The target is a carboxypeptidase regulatory-like domain-containing protein from Streptomyces. Its binding site spans several strands and their neighbouring loops, and the starting design is a 92-residue minibinder that meets it with two helices and a connecting loop.

Target sequence: MADEIGAEALIIRGRVRDSLGVALPRAVVTLSGAGGGRHLVKTRSAEDGGFTVIAPTHGEYLLAAFSPQLGSQSVAVRLDGRPVEVEFHIDVPGVPGVVPET

Starting binder: SEIERIIRRFLRRHRKLVKRFTKIFDGLYEEFMRKLREEDERLGEPLDDTLSTEEFFRRLAEFIAPANRAFLREADRLRKEAERAIERVLRQ

Predicted starting complex, target first:
């Protein structure tokens, strides 16, 4: 099995979707220190909404996604020895919750 | 069911709208970054590297606001069309 310690422990990955589950490509994804401030890493989400960010060190961070269509969402992330997966679901204004998945 | 078909059509149209506007917004993002770099050169500061994420997103949101409003109007139109179609089925 591959060792999860070291470089893999600095990986944050996930997807950017709207509240309907539709992928949001080309969203701006940023990583900054836990208190905010300037971004340390900036990337764009892929066609399927996916992103990968590699943090400079272990510690606590603020991960943010900005979708031009819908706005932004942020999540506190702690990297302490294993990779982290984050899912963004940015609200579509006015969308009713009347459409169940089942 | 007919309601399921209405919902699938709405989601398909919503996905297409997202894709269409993604191309528009990507072009606007490139323009925004170009202007930010021009500002950097005049001020002697690398604004992309020194702005807080919050201020960066605020400036970007302001720059793209007209296109964002157009997207939201079209998304609202699609939603309302689907709602009206569902209401017609439920009245029968």
């Amino acid at each position: 099995m591959a060792d999860e310690i070291g470089a893999e422990a600095l990986i944050i990955r996930g997807r950017v979707r709207d509240s309907l589950g539709v992928a949001l490509p080309r969203a701006v994804v940023t990583l900054s220190g836990a208190g905010g401030g300037r971004h340390l890493v900036k990337t764009r989400s892929a066609e399927d909404g996916g992103f990968t960010v590699i943090a400079p060190t272990h510690g606590e961070y603020l991960l943010a996604a900005f979708s031009p269509q819908l706005g932004s969402q942020s999540v506190a992330v702690r990297l302490d020895g294993r990779p982290v997966e984050v899912e963004f679901h940015i609200d579509v204004p006015g969308v009713p919750g009347v459409v169940p998945e089942t | 069911s007919e309601i399921e078909r209405i919902i699938r059509r709405f989601l398909r149209r919503h996905r297409k709208l997202v894709k269409r506007f993604t191309k528009i917004f990507d072009g606007l993002y490139e323009e925004f970054m170009r202007k930010l770099r021009e500002e950097d050169e005049r001020l002697g500061e690398p604004l992309d590297d020194t702005l807080s994420t919050e201020e960066f997103f605020r400036r970007l949101a302001e720059f793209i606001a007209p296109a964002n409003r157009a997207f939201l109007r079209e998304a609202d139109r699609l939603r309302k069309e689907a709602e009206r179609a569902i209401e017609r089925v439920l009245r029968q």

All structures and binding effects described here are inferred by computation, and none has been measured. Each variant applies one or more swaps to the working design, the best binder so far, and is compared with it.

## Variant 1

What does F10M/F57V do to the starting design?

Prediction: The variant ranks far lower. On binder helix 2, Phe57 covers target Val28, Thr30, Ala64, Ala65, Phe66 and Ser72, whereas valine reaches only Phe66. On helix 1, Met10 loses the contact Phe10 makes with target Leu20. Lost packing probably explains the drop, though the two swaps cannot be separated.

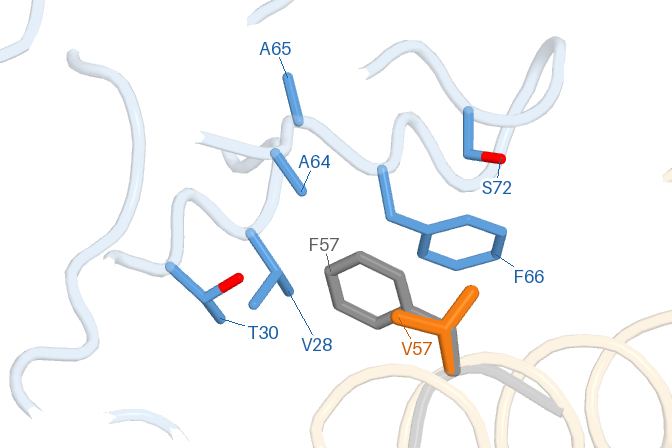
F57V, with the old side chain in gray, the new in orange, and target residues including Val28, Thr30 and Phe66 in blue. Here and below, any dashes link polar atoms that lie close in one sampled model; the description keeps to bonds found in a majority of the models.

## Variant 2

How does H14N, on helix 1, fare?

Prediction: It is expected to reduce affinity sharply. Binder His14 hydrogen-bonds to target Asp18 while resting against Leu20, Val22 and Val92. Asparagine may be too small to do both jobs, but the variant cannot be placed reliably on the target, so its contacts are unknown.

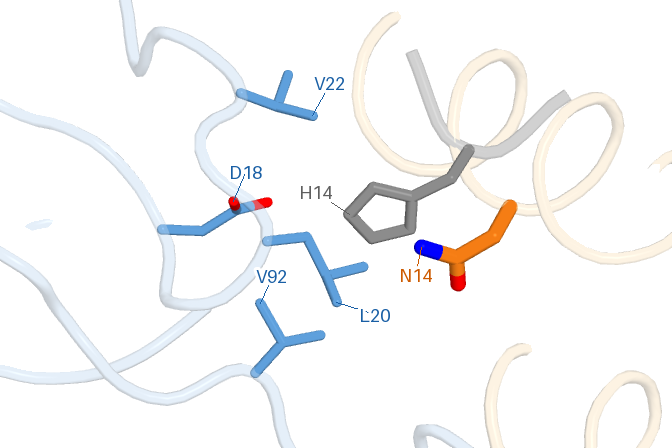
H14N beside target Asp18, Leu20, Val22 and Val92.

## Variant 3

What happens one turn along, with V18L?

Prediction: The predicted effect is strongly negative. Binder Val18 lies against target Val22 and makes a backbone hydrogen bond to target Gln69. Leucine is also hydrophobic, but its extra length may crowd this close approach. No dependable bound arrangement emerges to confirm that.

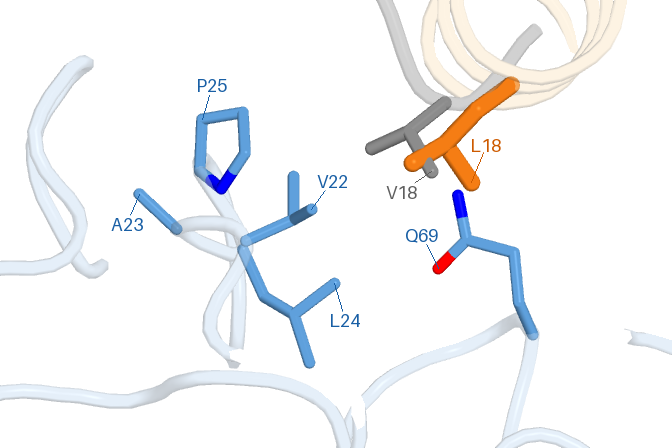
V18L with target Val22, Leu24, Pro25 and Gln69.

## Variant 4

What follows from T53V, at the start of helix 2?

Prediction: This variant ranks higher. Like threonine, binder Val53 touches target Thr30 and shares a backbone-to-backbone hydrogen bond with Gly37, and it adds packing against target His39. A methyl in place of the hydroxyl seems to suit this spot, even though binder Leu11 and Phe56 lose touch with target Leu20 and His39, respectively. T53V enters the working design.

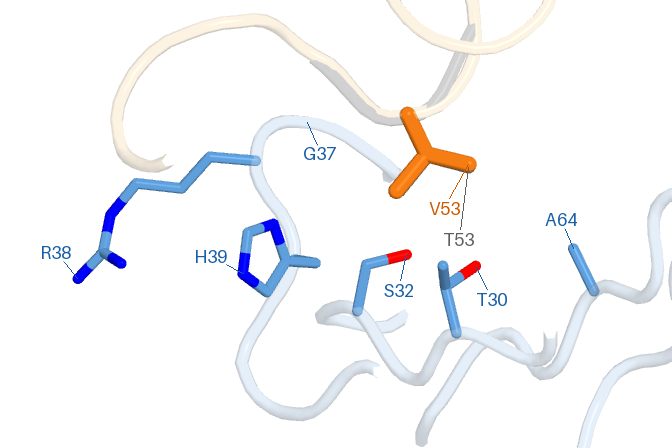
T53V among target Thr30, Gly37 and His39.

## Variant 5

How does K19H/M33D/F56D compare?

Prediction: The set is predicted to be very harmful. Binder Lys19 and Met33 only graze target Glu47 and Lys42, respectively, and their replacements make no lasting contact. Binder Asp56 trades packing against Lys42 for a salt bridge. These changes hardly explain so large a fall; two aspartates, which favor helices poorly, may strain the binder itself.

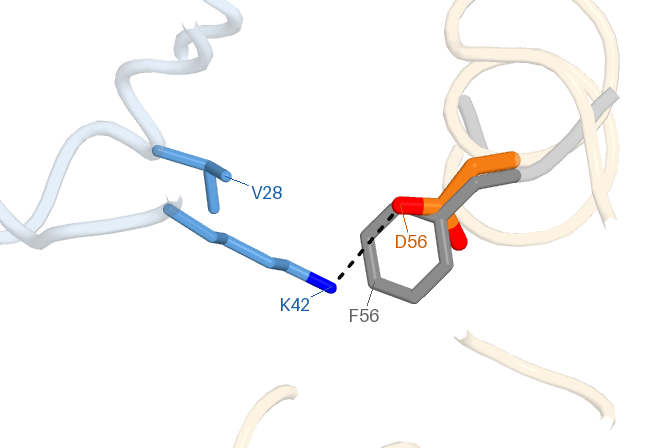
F56D near target Val28 and Lys42.

## Variant 6

What does F56E do alone?

Prediction: It ranks about the same and is not kept. Binder Glu56 forms a salt bridge with target Lys42 where the ring had packed. Binder Tyr29 gains a hydrogen bond to that lysine, while binder Arg79 loses one to the backbone of target Gly94. Charge pairing appears to be a fair substitute for packing here.

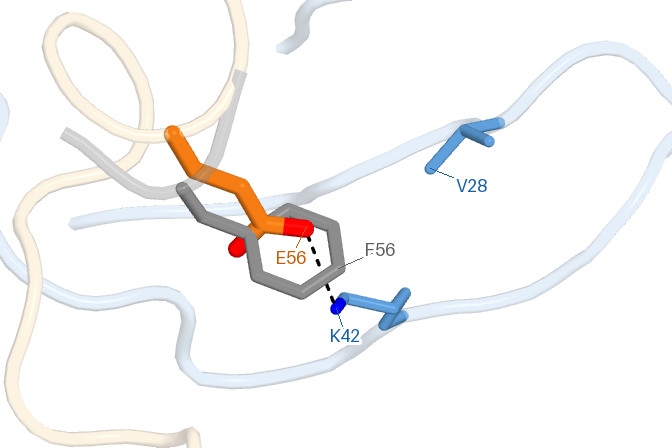
F56E beside target Val28 and Lys42.

## Variant 7

What comes of shortening an acidic side chain with E30D?

Prediction: The swap is predicted to be harmless, with no gain to carry forward. Binder Glu30 only brushes target Arg44, and Asp30 has no stable partner. Binder Phe56 also slips off target Lys42, suggesting that neither contact counts for much.

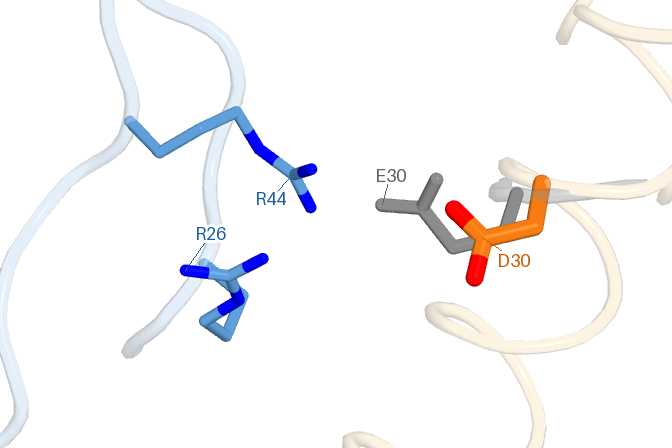
E30D with target Arg26 and Arg44.

## Variant 8

Where does L51D/R79H rank?

Prediction: It ranks far lower. Binder His79 keeps contact with target Val95 but loses arginine's packing and hydrogen bond at Gly94. Binder position 51 stays at the fringe, skimming target Gly37 and Arg38 instead of Arg38 and His39, and binder Phe56 leaves target Lys42. Variant 6 loses the same hydrogen bond without penalty, so the cause is uncertain.

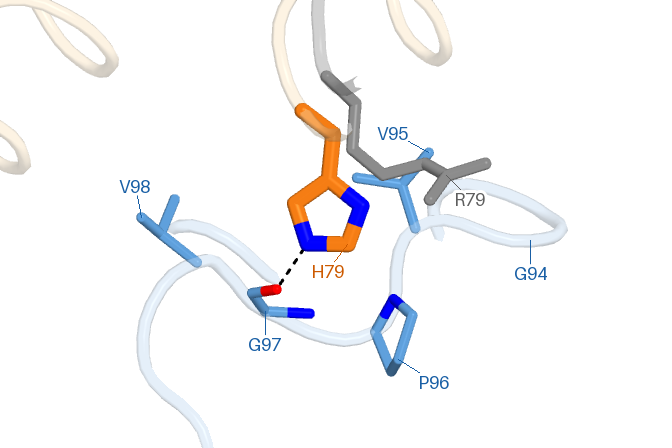
R79H along the target stretch from Gly94 to Val98.

## Variant 9

What is the effect of F56E/F57W?

Prediction: The pair is expected to reduce affinity greatly. Binder Glu56 again pairs with target Lys42. Binder Trp57 retains target Ala64, Ala65, Phe66 and Ser72 but misses Val28 and Thr30, and binder Ala61 parts from Phe66. Since F56E alone is neutral, tryptophan is the likely cause, perhaps because its larger ring cannot settle into the same space.

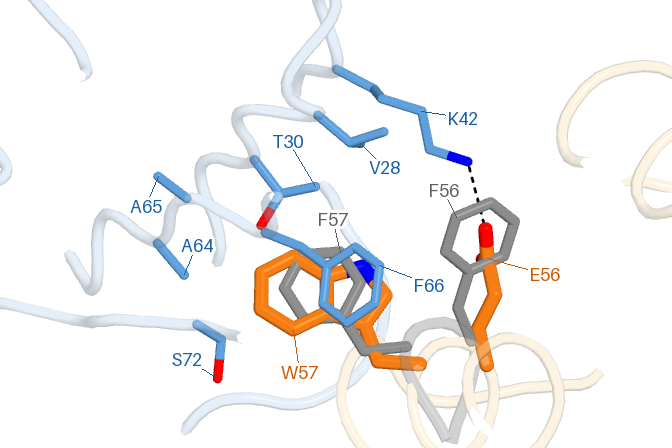
F56E/F57W with target Val28, Thr30, Lys42 and Phe66.

## Variant 10

How does V53T/A61R turn out?

Prediction: The predicted effect is negative. Restoring binder Thr53 removes that position's packing against target His39, while binder Arg61 touches target Phe66 as alanine does. Elsewhere, binder Phe56 picks up target His39, binder Phe71 picks up target Leu70, and binder Arg79 loses its hydrogen bond. Undoing the swap from variant 4 could account for the decline without any cost from A61R.

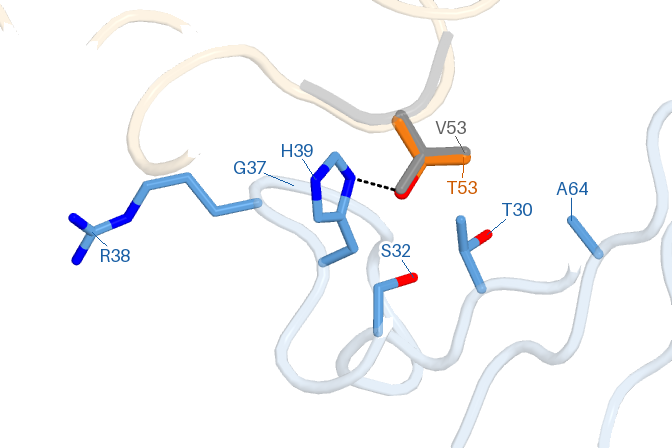
V53T near target Thr30, Gly37 and His39.

## Variant 11

What does F56D/F57H/L72V bring?

Prediction: This combination ranks much lower. Binder His57 holds only target Phe66 out of the broad patch that phenylalanine covers. Binder Asp56 pairs with target Lys42, binder Val72 preserves contact with target Pro93, and binder Phe25 loses target Gln69. A smaller, more polar ring at 57 is a plausible cause, although three swaps share the result.

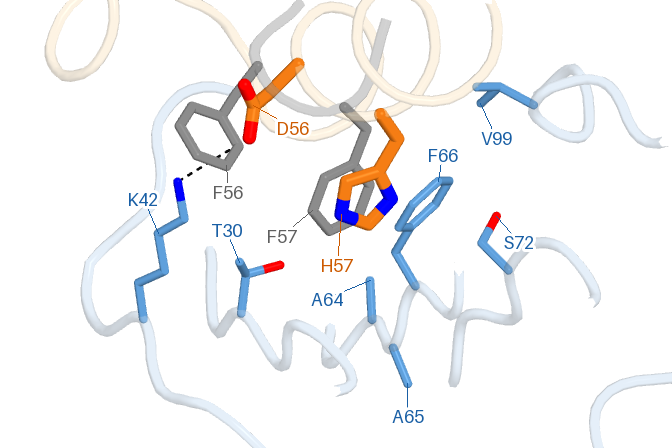
F56D/F57H with target Thr30, Lys42, Ala64 and Phe66.

## Variant 12

What happens with K19L/E30D?

Prediction: The predicted effect is neutral, so the working design stands. Binder position 19 exchanges a faint contact with target Glu47 for an equally faint one with Pro25, and binder Asp30 again falls short of target Arg44. Binder Leu11 regains target Leu20, with no evident benefit.

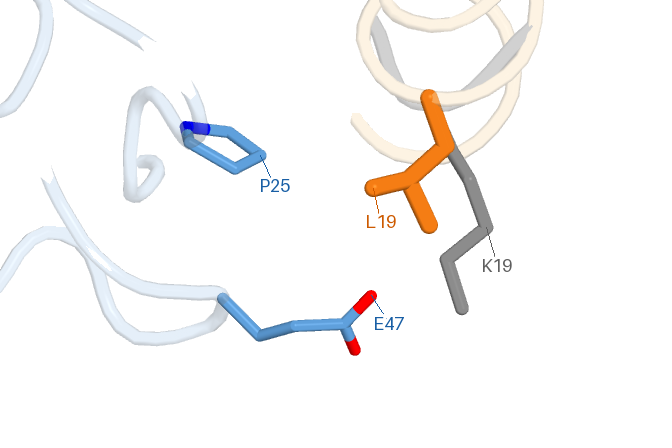
K19L with target Pro25 and Glu47.

## Variant 13

How does L43E/V53T fare?

Prediction: The pair is predicted to be harmful. Binder position 43 has no lasting target contact in either form. Binder Thr53 adds a hydrogen bond to the backbone of target Gly37 but gives up His39, and new contacts to that histidine from binder Asp48 and Phe56 apparently do not compensate. This agrees with variants 4 and 10 in favoring valine.

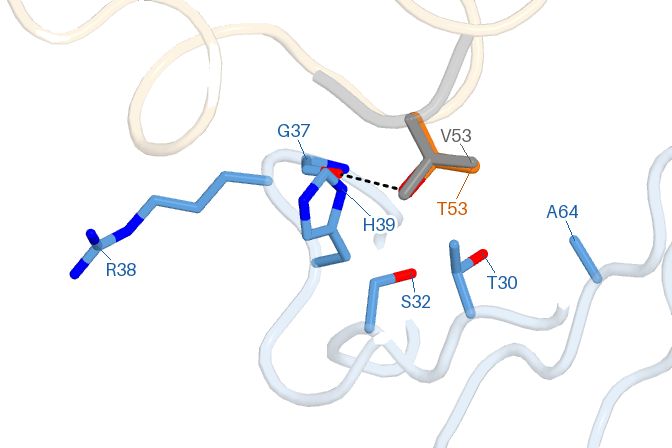
V53T beside target Thr30, Gly37, Arg38 and His39.

## Variant 14

What is the result of K16A/T50L/N68Q?

Prediction: Together they are expected to enhance affinity. In the binder loop, Leu50 packs against target Arg38, which threonine scarcely reaches. Binder Gln68 keeps the hydrogen bond to the backbone of target Pro68 and replaces the one to Gln69 with packing. Binder position 16 stays off the interface. The added packing may explain the gain, but no swap is isolated. All three are carried forward.

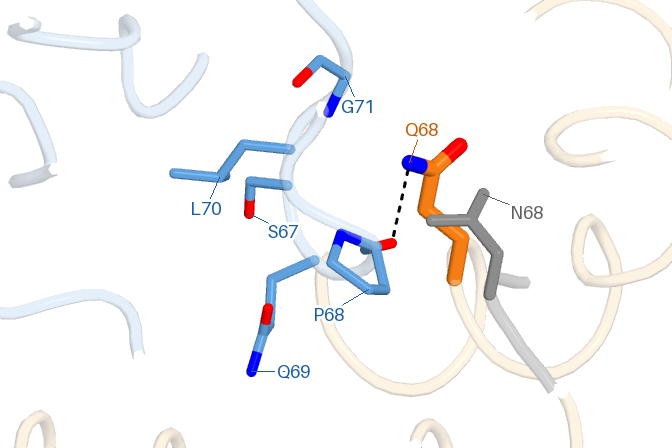
N68Q alongside target Pro68, Gln69 and Leu70.

## Variant 15

Where does K19L/K23P, both on helix 1, rank?

Prediction: It ranks higher. Binder Leu19 lightly touches target Pro25 in place of Glu47, and binder position 23 has no steady partner before or after. Nearby, binder Leu11 recovers target Leu20 and binder Val18 adds target Leu24. Proline can bend a helix and might adjust its seating. K19L brings no gain in variant 12, but the background differs, so credit stays with the pair. Both join the working design.

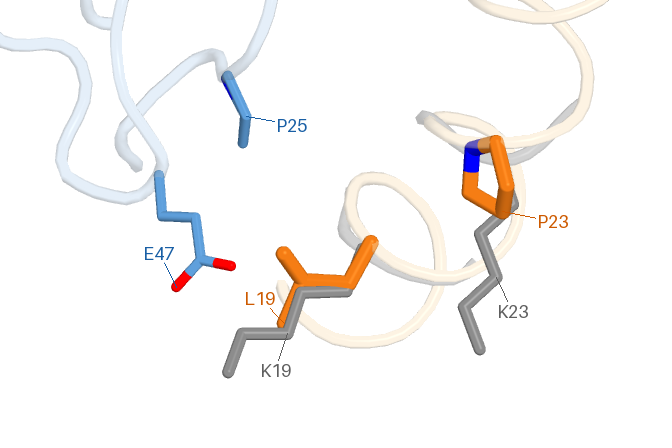
K19L/K23P with target Pro25 and Glu47.

## Variant 16

What does F21S/M33R change?

Prediction: Expected affinity is about unchanged, and neither swap is kept. Binder Ser21 hydrogen-bonds to target Gln69, which phenylalanine only grazes. Binder position 33 remains out of steady contact, and binder Phe57 loses target Ala65. An extra hydrogen bond need not improve a design, since polar groups give up water to form one.

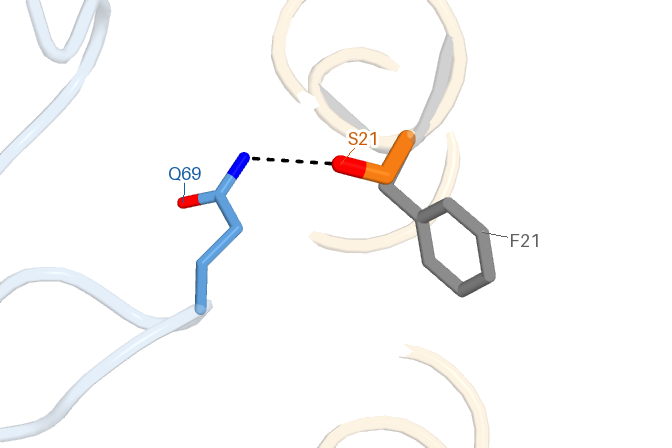
F21S next to target Gln69.

## Variant 17

How does I3F/R15G compare?

Prediction: The pair is predicted to be harmless, and the working design stays as it is. Binder Phe3 drops a marginal contact with target Pro100, binder Gly15 keeps only a trace of arginine's packing against target Val22, and binder Phe71 leaves target Leu70. These contacts appear dispensable.

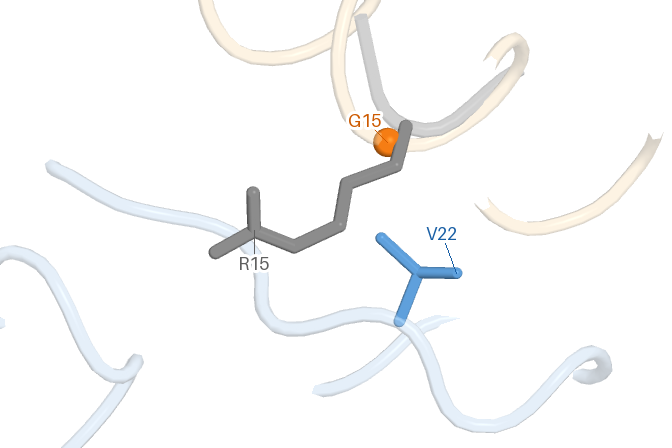
R15G near target Val22.

## Variant 18

What follows from L60W/Q68E?

Prediction: The predicted effect is large and negative. Binder Trp60 reaches target Pro68 as well as Phe66, but binder Glu68 retains only glancing contact with target Pro68 and Gln69. Unlike glutamine, charged glutamate cannot donate a hydrogen bond to a backbone carbonyl. New contacts form along the target's tail, while binder Val18, Val53 and Phe57 lose their links to target Gln69, Thr30 and Ala64, respectively. The added bulk, the charge or both may shift the binder.

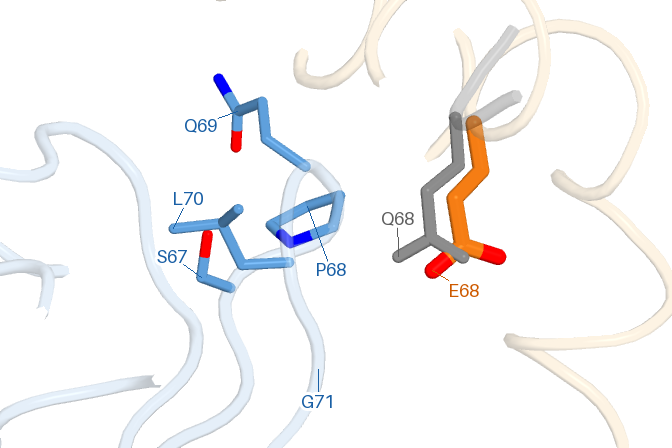
Q68E beside target Pro68, Gln69 and Leu70.

## Variant 19

What is the effect of L11V/R79Y?

Prediction: The variant ranks about level and is not adopted. Binder Val11 gives up target Leu20 and just brushes Val22. Binder Tyr79 lies against target Val95 and Pro96 in place of Gly94, and binder Phe71 loses target Leu70. The changes may offset one another or simply matter little.

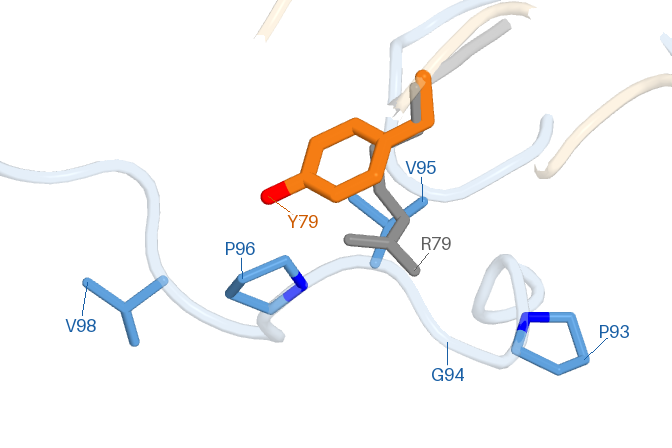
R79Y with target Gly94, Val95 and Pro96.

## The final design and what the target favors

The best design is variant 15, which carries K16A/K19L/K23P/T50L/T53V/N68Q. It ranks far higher than the start, and its interface is predicted with confidence.

Final binder: SEIERIIRRFLRRHRALVLRFTPIFDGLYEEFMRKLREEDERLGEPLDDLLSVEEFFRRLAEFIAPAQRAFLREADRLRKEAERAIERVLRQ

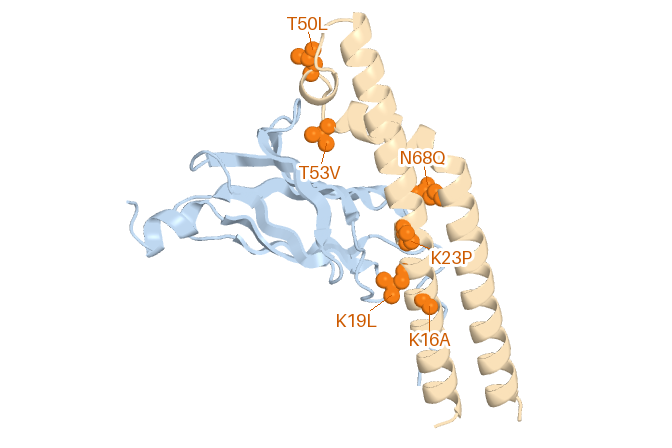
The final complex, with the target in pale blue, the binder in pale orange, and side chains that differ from the start as orange spheres.

The predictions favor closely fitted hydrophobic side chains over the target's strands. Binder Phe57 spans the patch around target Val28, Thr30 and Phe66, and every variant with valine, histidine or tryptophan there ranks far lower, though each includes other swaps. At binder position 53, valine is preferred to threonine, probably for its contact with target His39.

On helix 1, the predictions favor keeping binder His14, which combines a hydrogen bond to target Asp18 with packing, and the compact Val18 against target Val22. Asparagine at 14 and leucine at 18 are each very harmful in the models. Binder position 68 appears to suit an amide that can donate to the backbone of target Pro68, making glutamate a poor bet. Binder Gln68, Leu50 and the Leu19/Pro23 pair are supported only as parts of combined swaps.

Binder Phe25, Tyr29 and Ile64 supply further packing, while binder Asp26 pairs with target Arg26 and Arg44, and binder Asp48 with target Lys42; no swap tests these. There is more freedom at binder positions 3, 11, 15, 21 and 30, and position 56 accepts phenylalanine or glutamate, though both variants with aspartate there rank far lower. Overall, the predictions favor preserving the size and hydrogen-bonding character of the central side chains while adding modest nonpolar contact beside target Arg38 and His39.